Engineer: The target is a bacterial DUF2442 domain-containing protein: MIWITEAEYIREYKIRLVFNTGAEGIADLEDVLKNDKREIFRLTAKPGNFTKFRVEADTLVWDTGLDLAPEFLFDCVKLGEMVRG

The starting nanobody, numbered sequentially along its chain, is: QVQLVESGGGLVQAGGSLRLSCAVSGRSSSRYIIGWFRQAPGKEREFVAGISSSGGSTYVADSAKGRFTISRDNAKNSVYLQMDSLKPEDTALYYCAADFFRGSDISTEAEHYHYWGQGTQVTVSS

Folding the sequences together gives this model.
Amino acid sequence: MIWITEAEYIREYKIRLVFNTGAEGIADLEDVLKNDKREIFRLTAKPGNFTKFRVEADTLVWDTGLDLAPEFLFDCVKLGEMVRG
Amino acid sequence: QVQLVESGGGLVQAGGSLRLSCAVSGRSSSRYIIGWFRQAPGKEREFVAGISSSGGSTYVADSAKGRFTISRDNAKNSVYLQMDSLKPEDTALYYCAADFFRGSDISTEAEHYHYWGQGTQVTVSS
């Protein structure tokens, strides 16, 4: 079972994530937010809303109510390169 | 990774019933919206029914309304599609799929589902 332990805003639509497995990396959520036409994605993509997230109940949750599954976010990170070395 | 495994398909006479199961591995099926889609030969994949992450809300496509019921058992990490009064036009490969956004409305658009099972065949003879 995988869950998120840390989340840090980097820039644009990039968030650094750390998982309970010890894996970490950058998730770039730009395409996720821009390609999904549902209203909650549009709201979360607004500059003032995207940075308002927290780790809650093992997942990443935004003030808009968007809640993205940890397994999906793990796939988004594409484990390999650490931007923040 | 999230894995979805469908089961319960088969051959049945028109008017009969089948119950499909979708076993979800990963964190928990209660964290995903689950949708059932189907694809018949020569046709586009179409939405059949969906259920919220908690199981508190469901949505059934018009073509299946009154005949199909979707439910979930979060203790078993499973979602079920009960199909009654089956018709030959229900013949298709049935897929379950998971939407990574747990708090949204149930979507009927396949592009919103990013984890897919391999499908189970349902064949309804006349």

Analyst: All structures and binding effects here are computed predictions, not measurements.

Engineer: I'm thinking about F100V+G103S for the binder. Worth it?

Analyst: Probably, yes. A gain in binding is predicted, and this becomes the current lead. Both positions are in CDR3. F100 lies against target V32, F41, L68 and F72; the smaller valine keeps only F72 and the backbone hydrogen bond to A69. G103 has no steady contact, whereas serine hydrogen-bonds to target D67 through both backbone and hydroxyl. Those bonds may outweigh the lost packing, but neither mutation is tested alone.

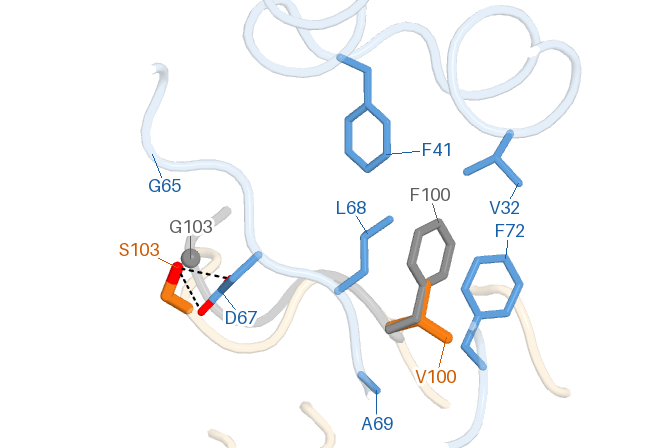
F100V+G103S near target F41, D67, A69 and F72, with old side chains gray, new ones orange and target residues blue. The close-ups each come from a single predicted structure, whose polar contacts are dashed; a bond that most other predictions lack is treated as absent in the text.

Engineer: Does the Y115F candidate retain less predicted affinity than the current lead?

Analyst: No, about the same, so the lead stays. This CDR3 ring still rests on target F72, but without its hydroxyl it loses the hydrogen bond to D75. That bond seems dispensable, or is offset by a new one from binder H114 to target D36.

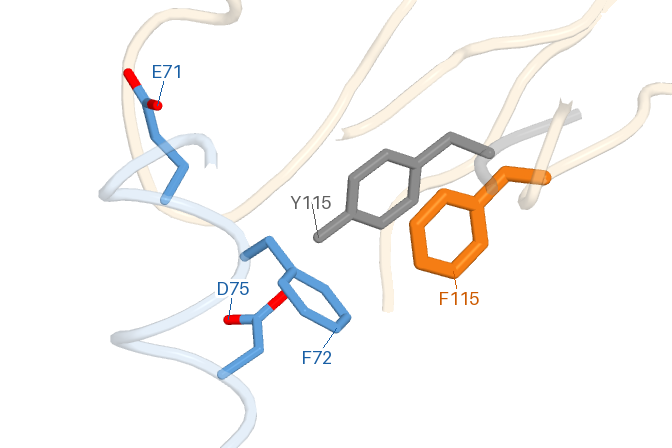
Y115F beside target E71, F72 and D75.

Engineer: Say what Y32F+F101L does to the interaction.

Analyst: Nothing notable is predicted, and neither mutation is kept. In CDR1, F32 adds target E71 to the tyrosine's contact with A69. In CDR3, leucine at 101 keeps target R38, F41 and L66 but loses I40 and D67. Binder S103 and S104 each give up a hydrogen bond too. A gain and a loss could be cancelling.

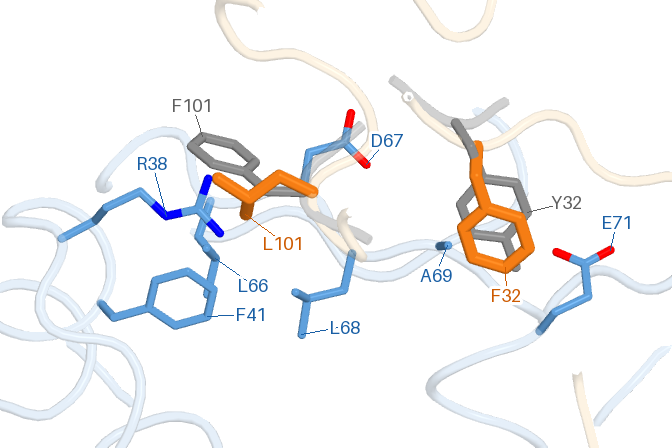
Y32F+F101L with target R38, F41, L66, A69 and E71.

Engineer: Tell me whether F101Y affects binding.

Analyst: It seems to: predicted binding improves, making this the current lead. Tyrosine lies against target R38, I40, F41 and L66, as phenylalanine does, though without the D67 contact. A hydroxyl could suit a greasy patch with a charged rim, but no new hydrogen bond appears, so the contacts leave the gain unexplained.

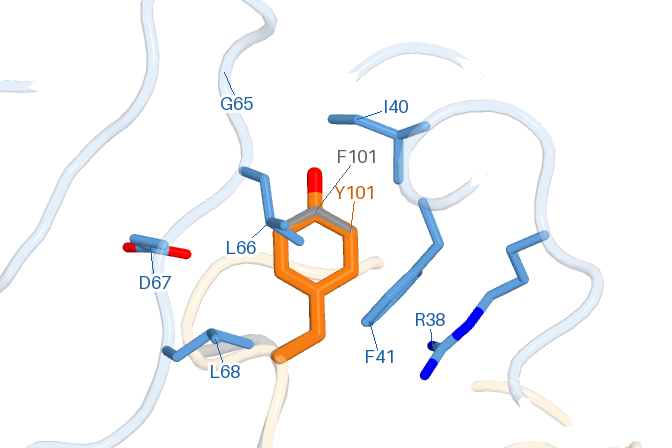
F101Y among target R38, I40, F41 and L66.

Engineer: Is Y101F+H112M worth making?

Analyst: Probably not; binding is predicted to fall sharply, so it is dropped. In the lead, Y101 covers the patch around target F41, while H112, also in CDR3, leans on target R38 and hydrogen-bonds to it through the backbone. The candidate has no reliable modelled placement, so I can't describe new contacts or divide the blame.

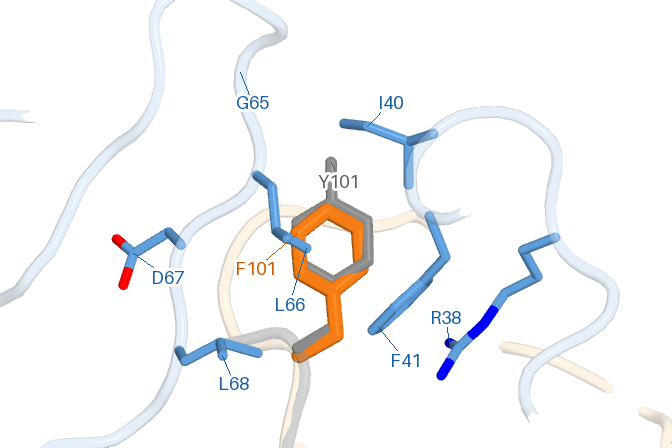
Y101F with target R38, I40, F41 and L66.

Engineer: Does Y101F+H112G retain less predicted affinity than the current lead?

Analyst: Yes, much less, and the lead stands. F101 keeps the ring's contacts and regains target D67. G112 preserves the backbone bond to target R38 but has no side chain to lay against it. Losing that support and making the loop more flexible may add to the cost of undoing F101Y.

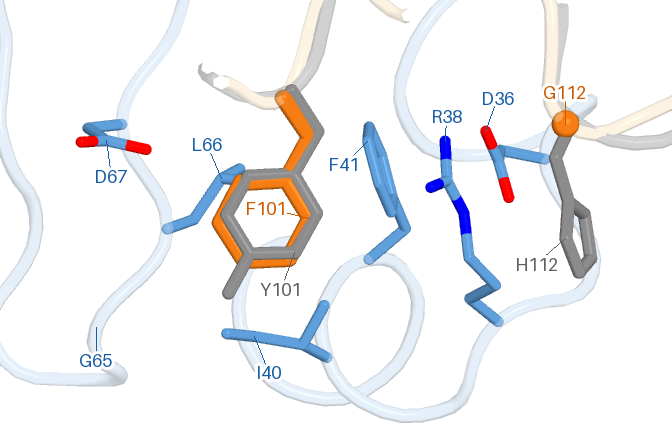
Y101F+H112G near target D36, R38, I40 and F41.

Engineer: What does S28R+D99E do to the interaction?

Analyst: It loosens it in the prediction, so neither is kept. In CDR1, S28 only grazes target E71, and arginine lies against M1 instead. In CDR3, E99 keeps the aspartate's salt bridge to target R38, but binder Y101 loses its contact with that arginine. The longer acid may shift R38, though S28R could also be responsible.

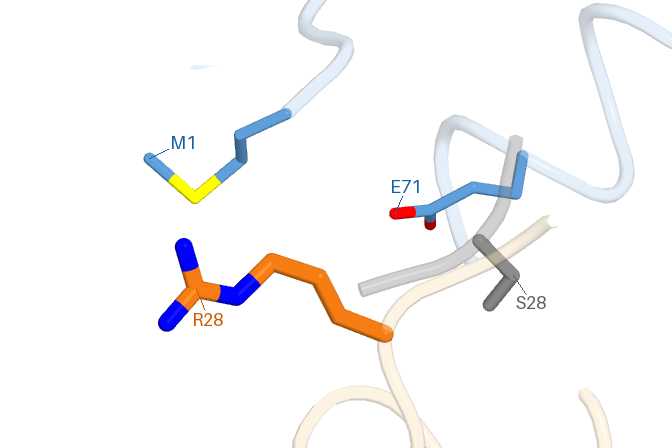
S28R near target M1 and E71.

Engineer: Tell me whether Y101L affects binding.

Analyst: It seems to: predicted binding weakens greatly, and Y101 stays. The ring spans target R38, I40, F41 and L66, and with leucine no convincing arrangement emerges. A broad aromatic face probably suits this patch better. Still, leucine is tolerated in the Y32F+F101L candidate, so its cost seems to depend on context.

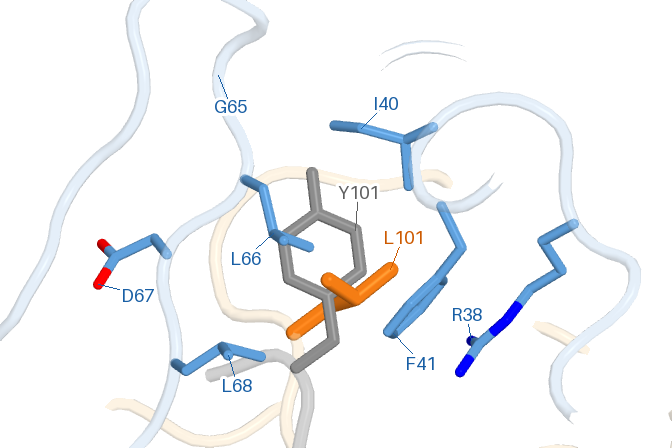
Y101L beside target R38, I40, F41 and L66.

Engineer: I'm considering Y32F on its own. Worth it?

Analyst: Probably, yes. Binding is predicted to rise, and this is now the current lead. Y32 touches only target A69, while phenylalanine also reaches E71. The tyrosine's starting hydrogen bond to E71 is already gone in the preceding lead, so removing the hydroxyl probably costs little and lets the ring settle closer.

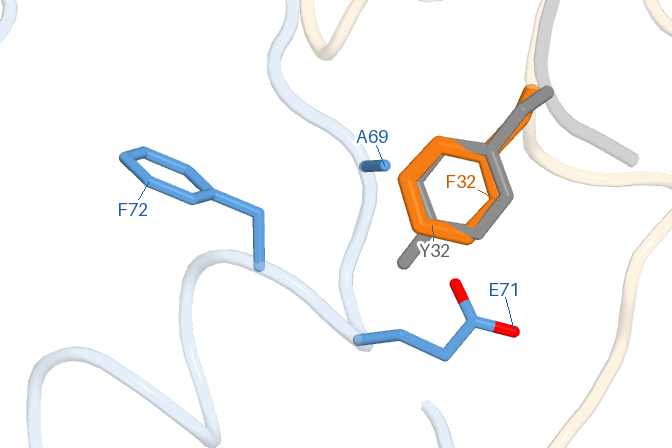
Y32F next to target A69, E71 and F72.

Engineer: Does F32N retain less predicted affinity than the current lead?

Analyst: Yes, less, so F32 stays. Asparagine hardly reaches target A69 and E71, both of which the ring lies against. A short polar side chain apparently can't replace that nonpolar surface.

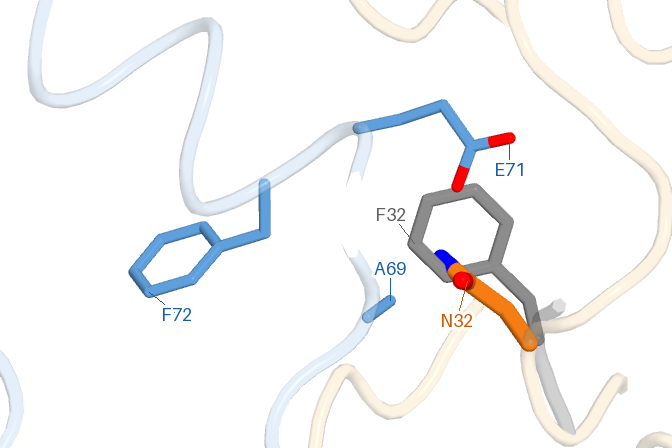
F32N with target A69, E71 and F72.

Engineer: Say what R102Q+H114Y does to the interaction.

Analyst: It tightens the modelled interaction, and both CDR3 mutations join the current lead. R102 forms a salt bridge with target D67, touches T59 and hydrogen-bonds to the backbone of A57. Glutamine gives those up, keeps the backbone pairing with D67 and adds another bond to it from its own backbone. Y114 rests on target F72 as histidine does, perhaps more snugly with its larger ring. Either could supply the gain, but the salt bridge looks unnecessary.

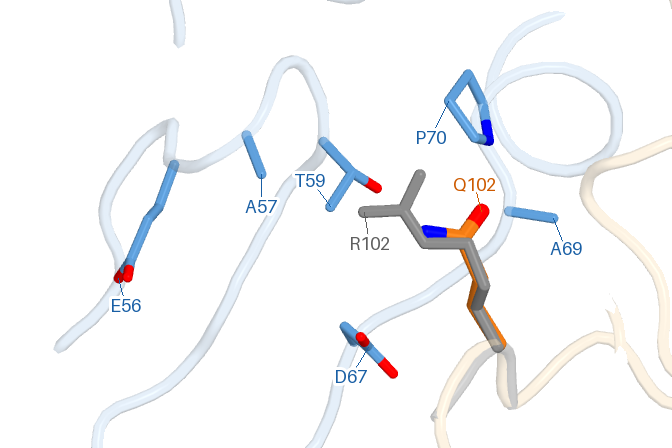
R102Q near target A57, T59 and D67.

Engineer: Does S28K+Y115H affect binding?

Analyst: It appears to: predicted binding is far weaker, and both are discarded. In this lead, the backbone of S28 hydrogen-bonds to target E71; lysine loses that bond and touches M1. H115 only brushes target F72 and lacks the bond to D75. Since Y115F is tolerated, lost ring packing is a likelier culprit than that missing D75 bond, though K28 may contribute.

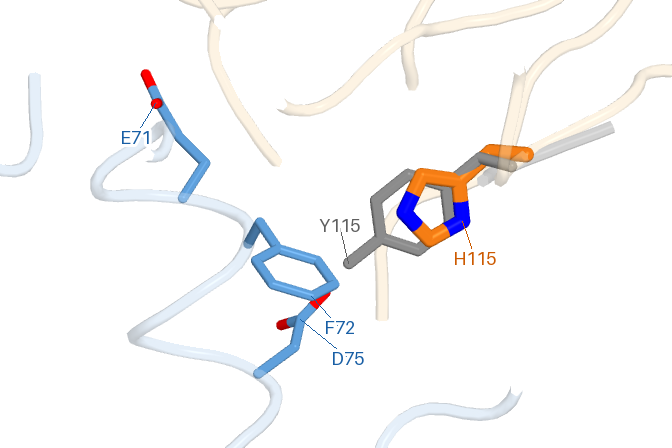
Y115H beside target E71, F72 and D75.

Engineer: How about F32H+Q102Y? Worth it?

Analyst: Probably not; a large drop in binding is predicted, leaving the lead unchanged. H32 loses target E71 and scarcely meets A69. Y102 keeps the backbone bonds to target D67 and adds contacts with T59, A69 and P70, while binder R31 loses P70 and binder V2 loses its bond to target D75. A polar residue at 32 may hurt, as with F32N, and the bulky Y102 may displace R31.

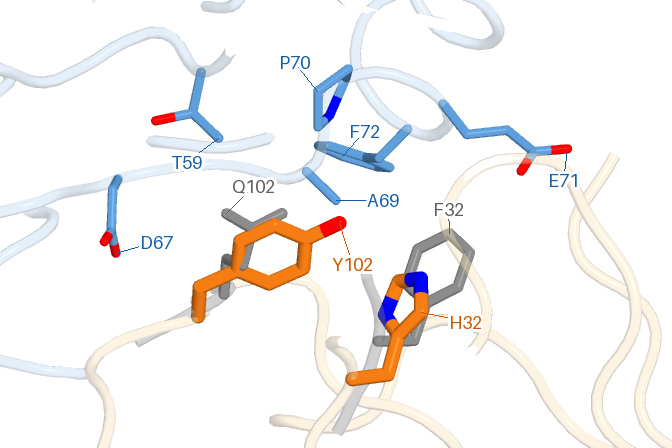
F32H+Q102Y near target T59, D67, A69, P70 and E71.

Engineer: Does Q102R+S103G retain less predicted affinity than the current lead?

Analyst: Yes, it retains less, so Q102 and S103 stay. Arginine keeps the backbone pairing with target D67 but loses the additional bond, and lies on A69 and P70 without forming a salt bridge. Glycine keeps its backbone bond to D67 but lacks serine's hydroxyl. Binder S104 also lets go of target R38. Together, these changes suggest that the hydrogen bonds along this stretch matter.

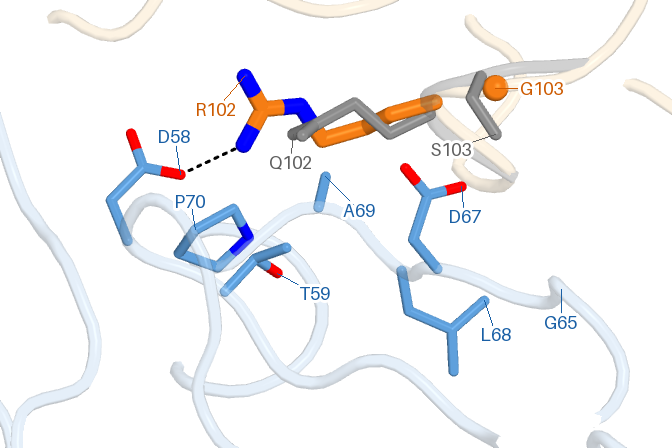
Q102R+S103G with target D67, A69 and P70.

Engineer: Say what F32Q+D99I does to the interaction.

Analyst: It is predicted to loosen it severely, so neither carries forward. The pair removes the ring on target A69 and E71 and the acid that pairs with target R38. Isoleucine cannot form that salt bridge. Either loss could matter, but the modelled complex is too uncertain to show new contacts.

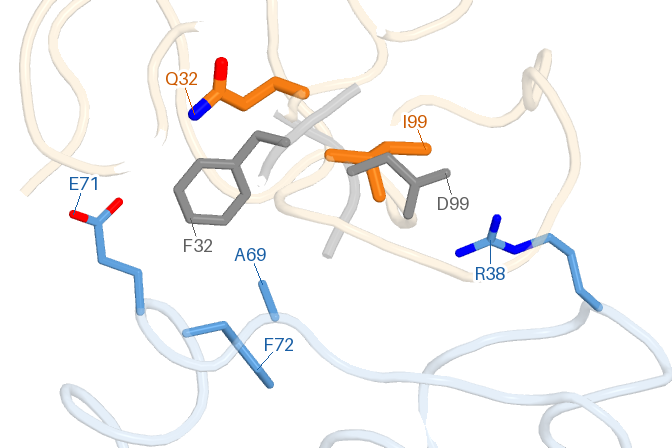
F32Q+D99I near target R38, A69 and E71.

Engineer: Tell me whether V100A+Y114T affects binding.

Analyst: It seems to: predicted binding weakens, and the lead holds. Both smaller residues still touch target F72, and A100 keeps the backbone bond to A69. They probably cover less of F72's ring, though. Farther away, binder V2 and R27 lose contacts with target D75 and F74, respectively.

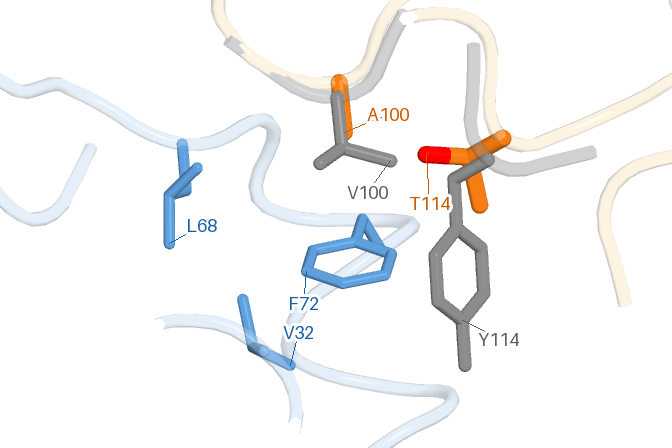
V100A+Y114T around target V32, L68 and F72.

Engineer: I'm thinking about H112D. Worth it?

Analyst: Not for binding; no real change is expected, so H112 stays. Aspartate keeps both the packing and the backbone bond with target R38, and adds a salt bridge. However, it sits near the like charge of target D36, and binder S104 loses its bond to R38. These effects plausibly cancel.

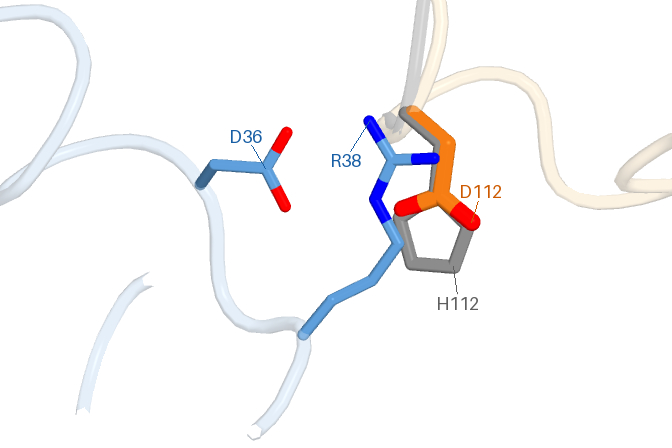
H112D with target D36 and R38.

Engineer: Which design comes out best overall?

Analyst: The one carrying Y32F+F100V+F101Y+R102Q+G103S+H114Y. It is predicted to bind far better than the start, with a confidently modelled interface: QVQLVESGGGLVQAGGSLRLSCAVSGRSSSRFIIGWFRQAPGKEREFVAGISSSGGSTYVADSAKGRFTISRDNAKNSVYLQMDSLKPEDTALYYCAADVYQSSDISTEAEHYYYWGQGTQVTVSS

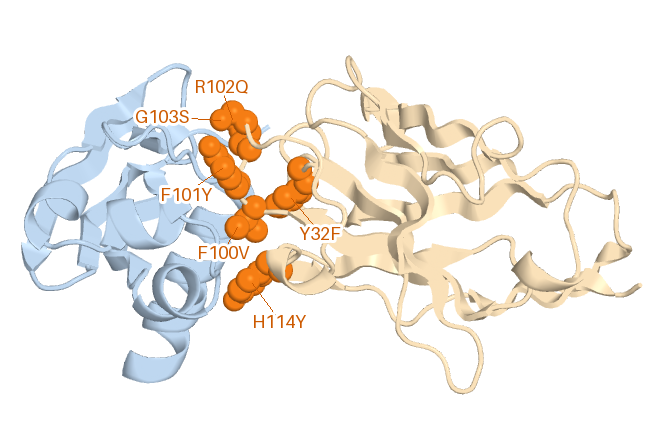
The whole final complex, with the target pale blue, the binder pale orange and side chains that differ from the start as orange spheres.

Engineer: What does this target want from a binder?

Analyst: The predictions favor a CDR3 that pairs its backbone with target D67 and A69, through binder positions 100 to 103, with nonpolar packing on either side. Tyrosine does best at binder 101, across target R38, I40, F41 and L66. Target F72 is covered by valine at 100 and aromatic rings at 114 and 115, where the hydroxyl of 115 looks optional. In CDR1, phenylalanine at 32 suits target A69 and E71.

Among polar contacts, the favored design uses binder Q102 and S103 at target D67, and holds target R38 with D99, S104 and a side chain at 112, where histidine and aspartate do about equally well.

The predictions argue against asparagine at binder 32 and against giving up the ring at 101. Evidence from paired mutations, which is less certain, also disfavors other polar residues at 32, long basic residues at 28, replacing D99, shrinking the side chains around target F72, and glycine or methionine at 112. An added salt bridge alone does not assure better predicted binding.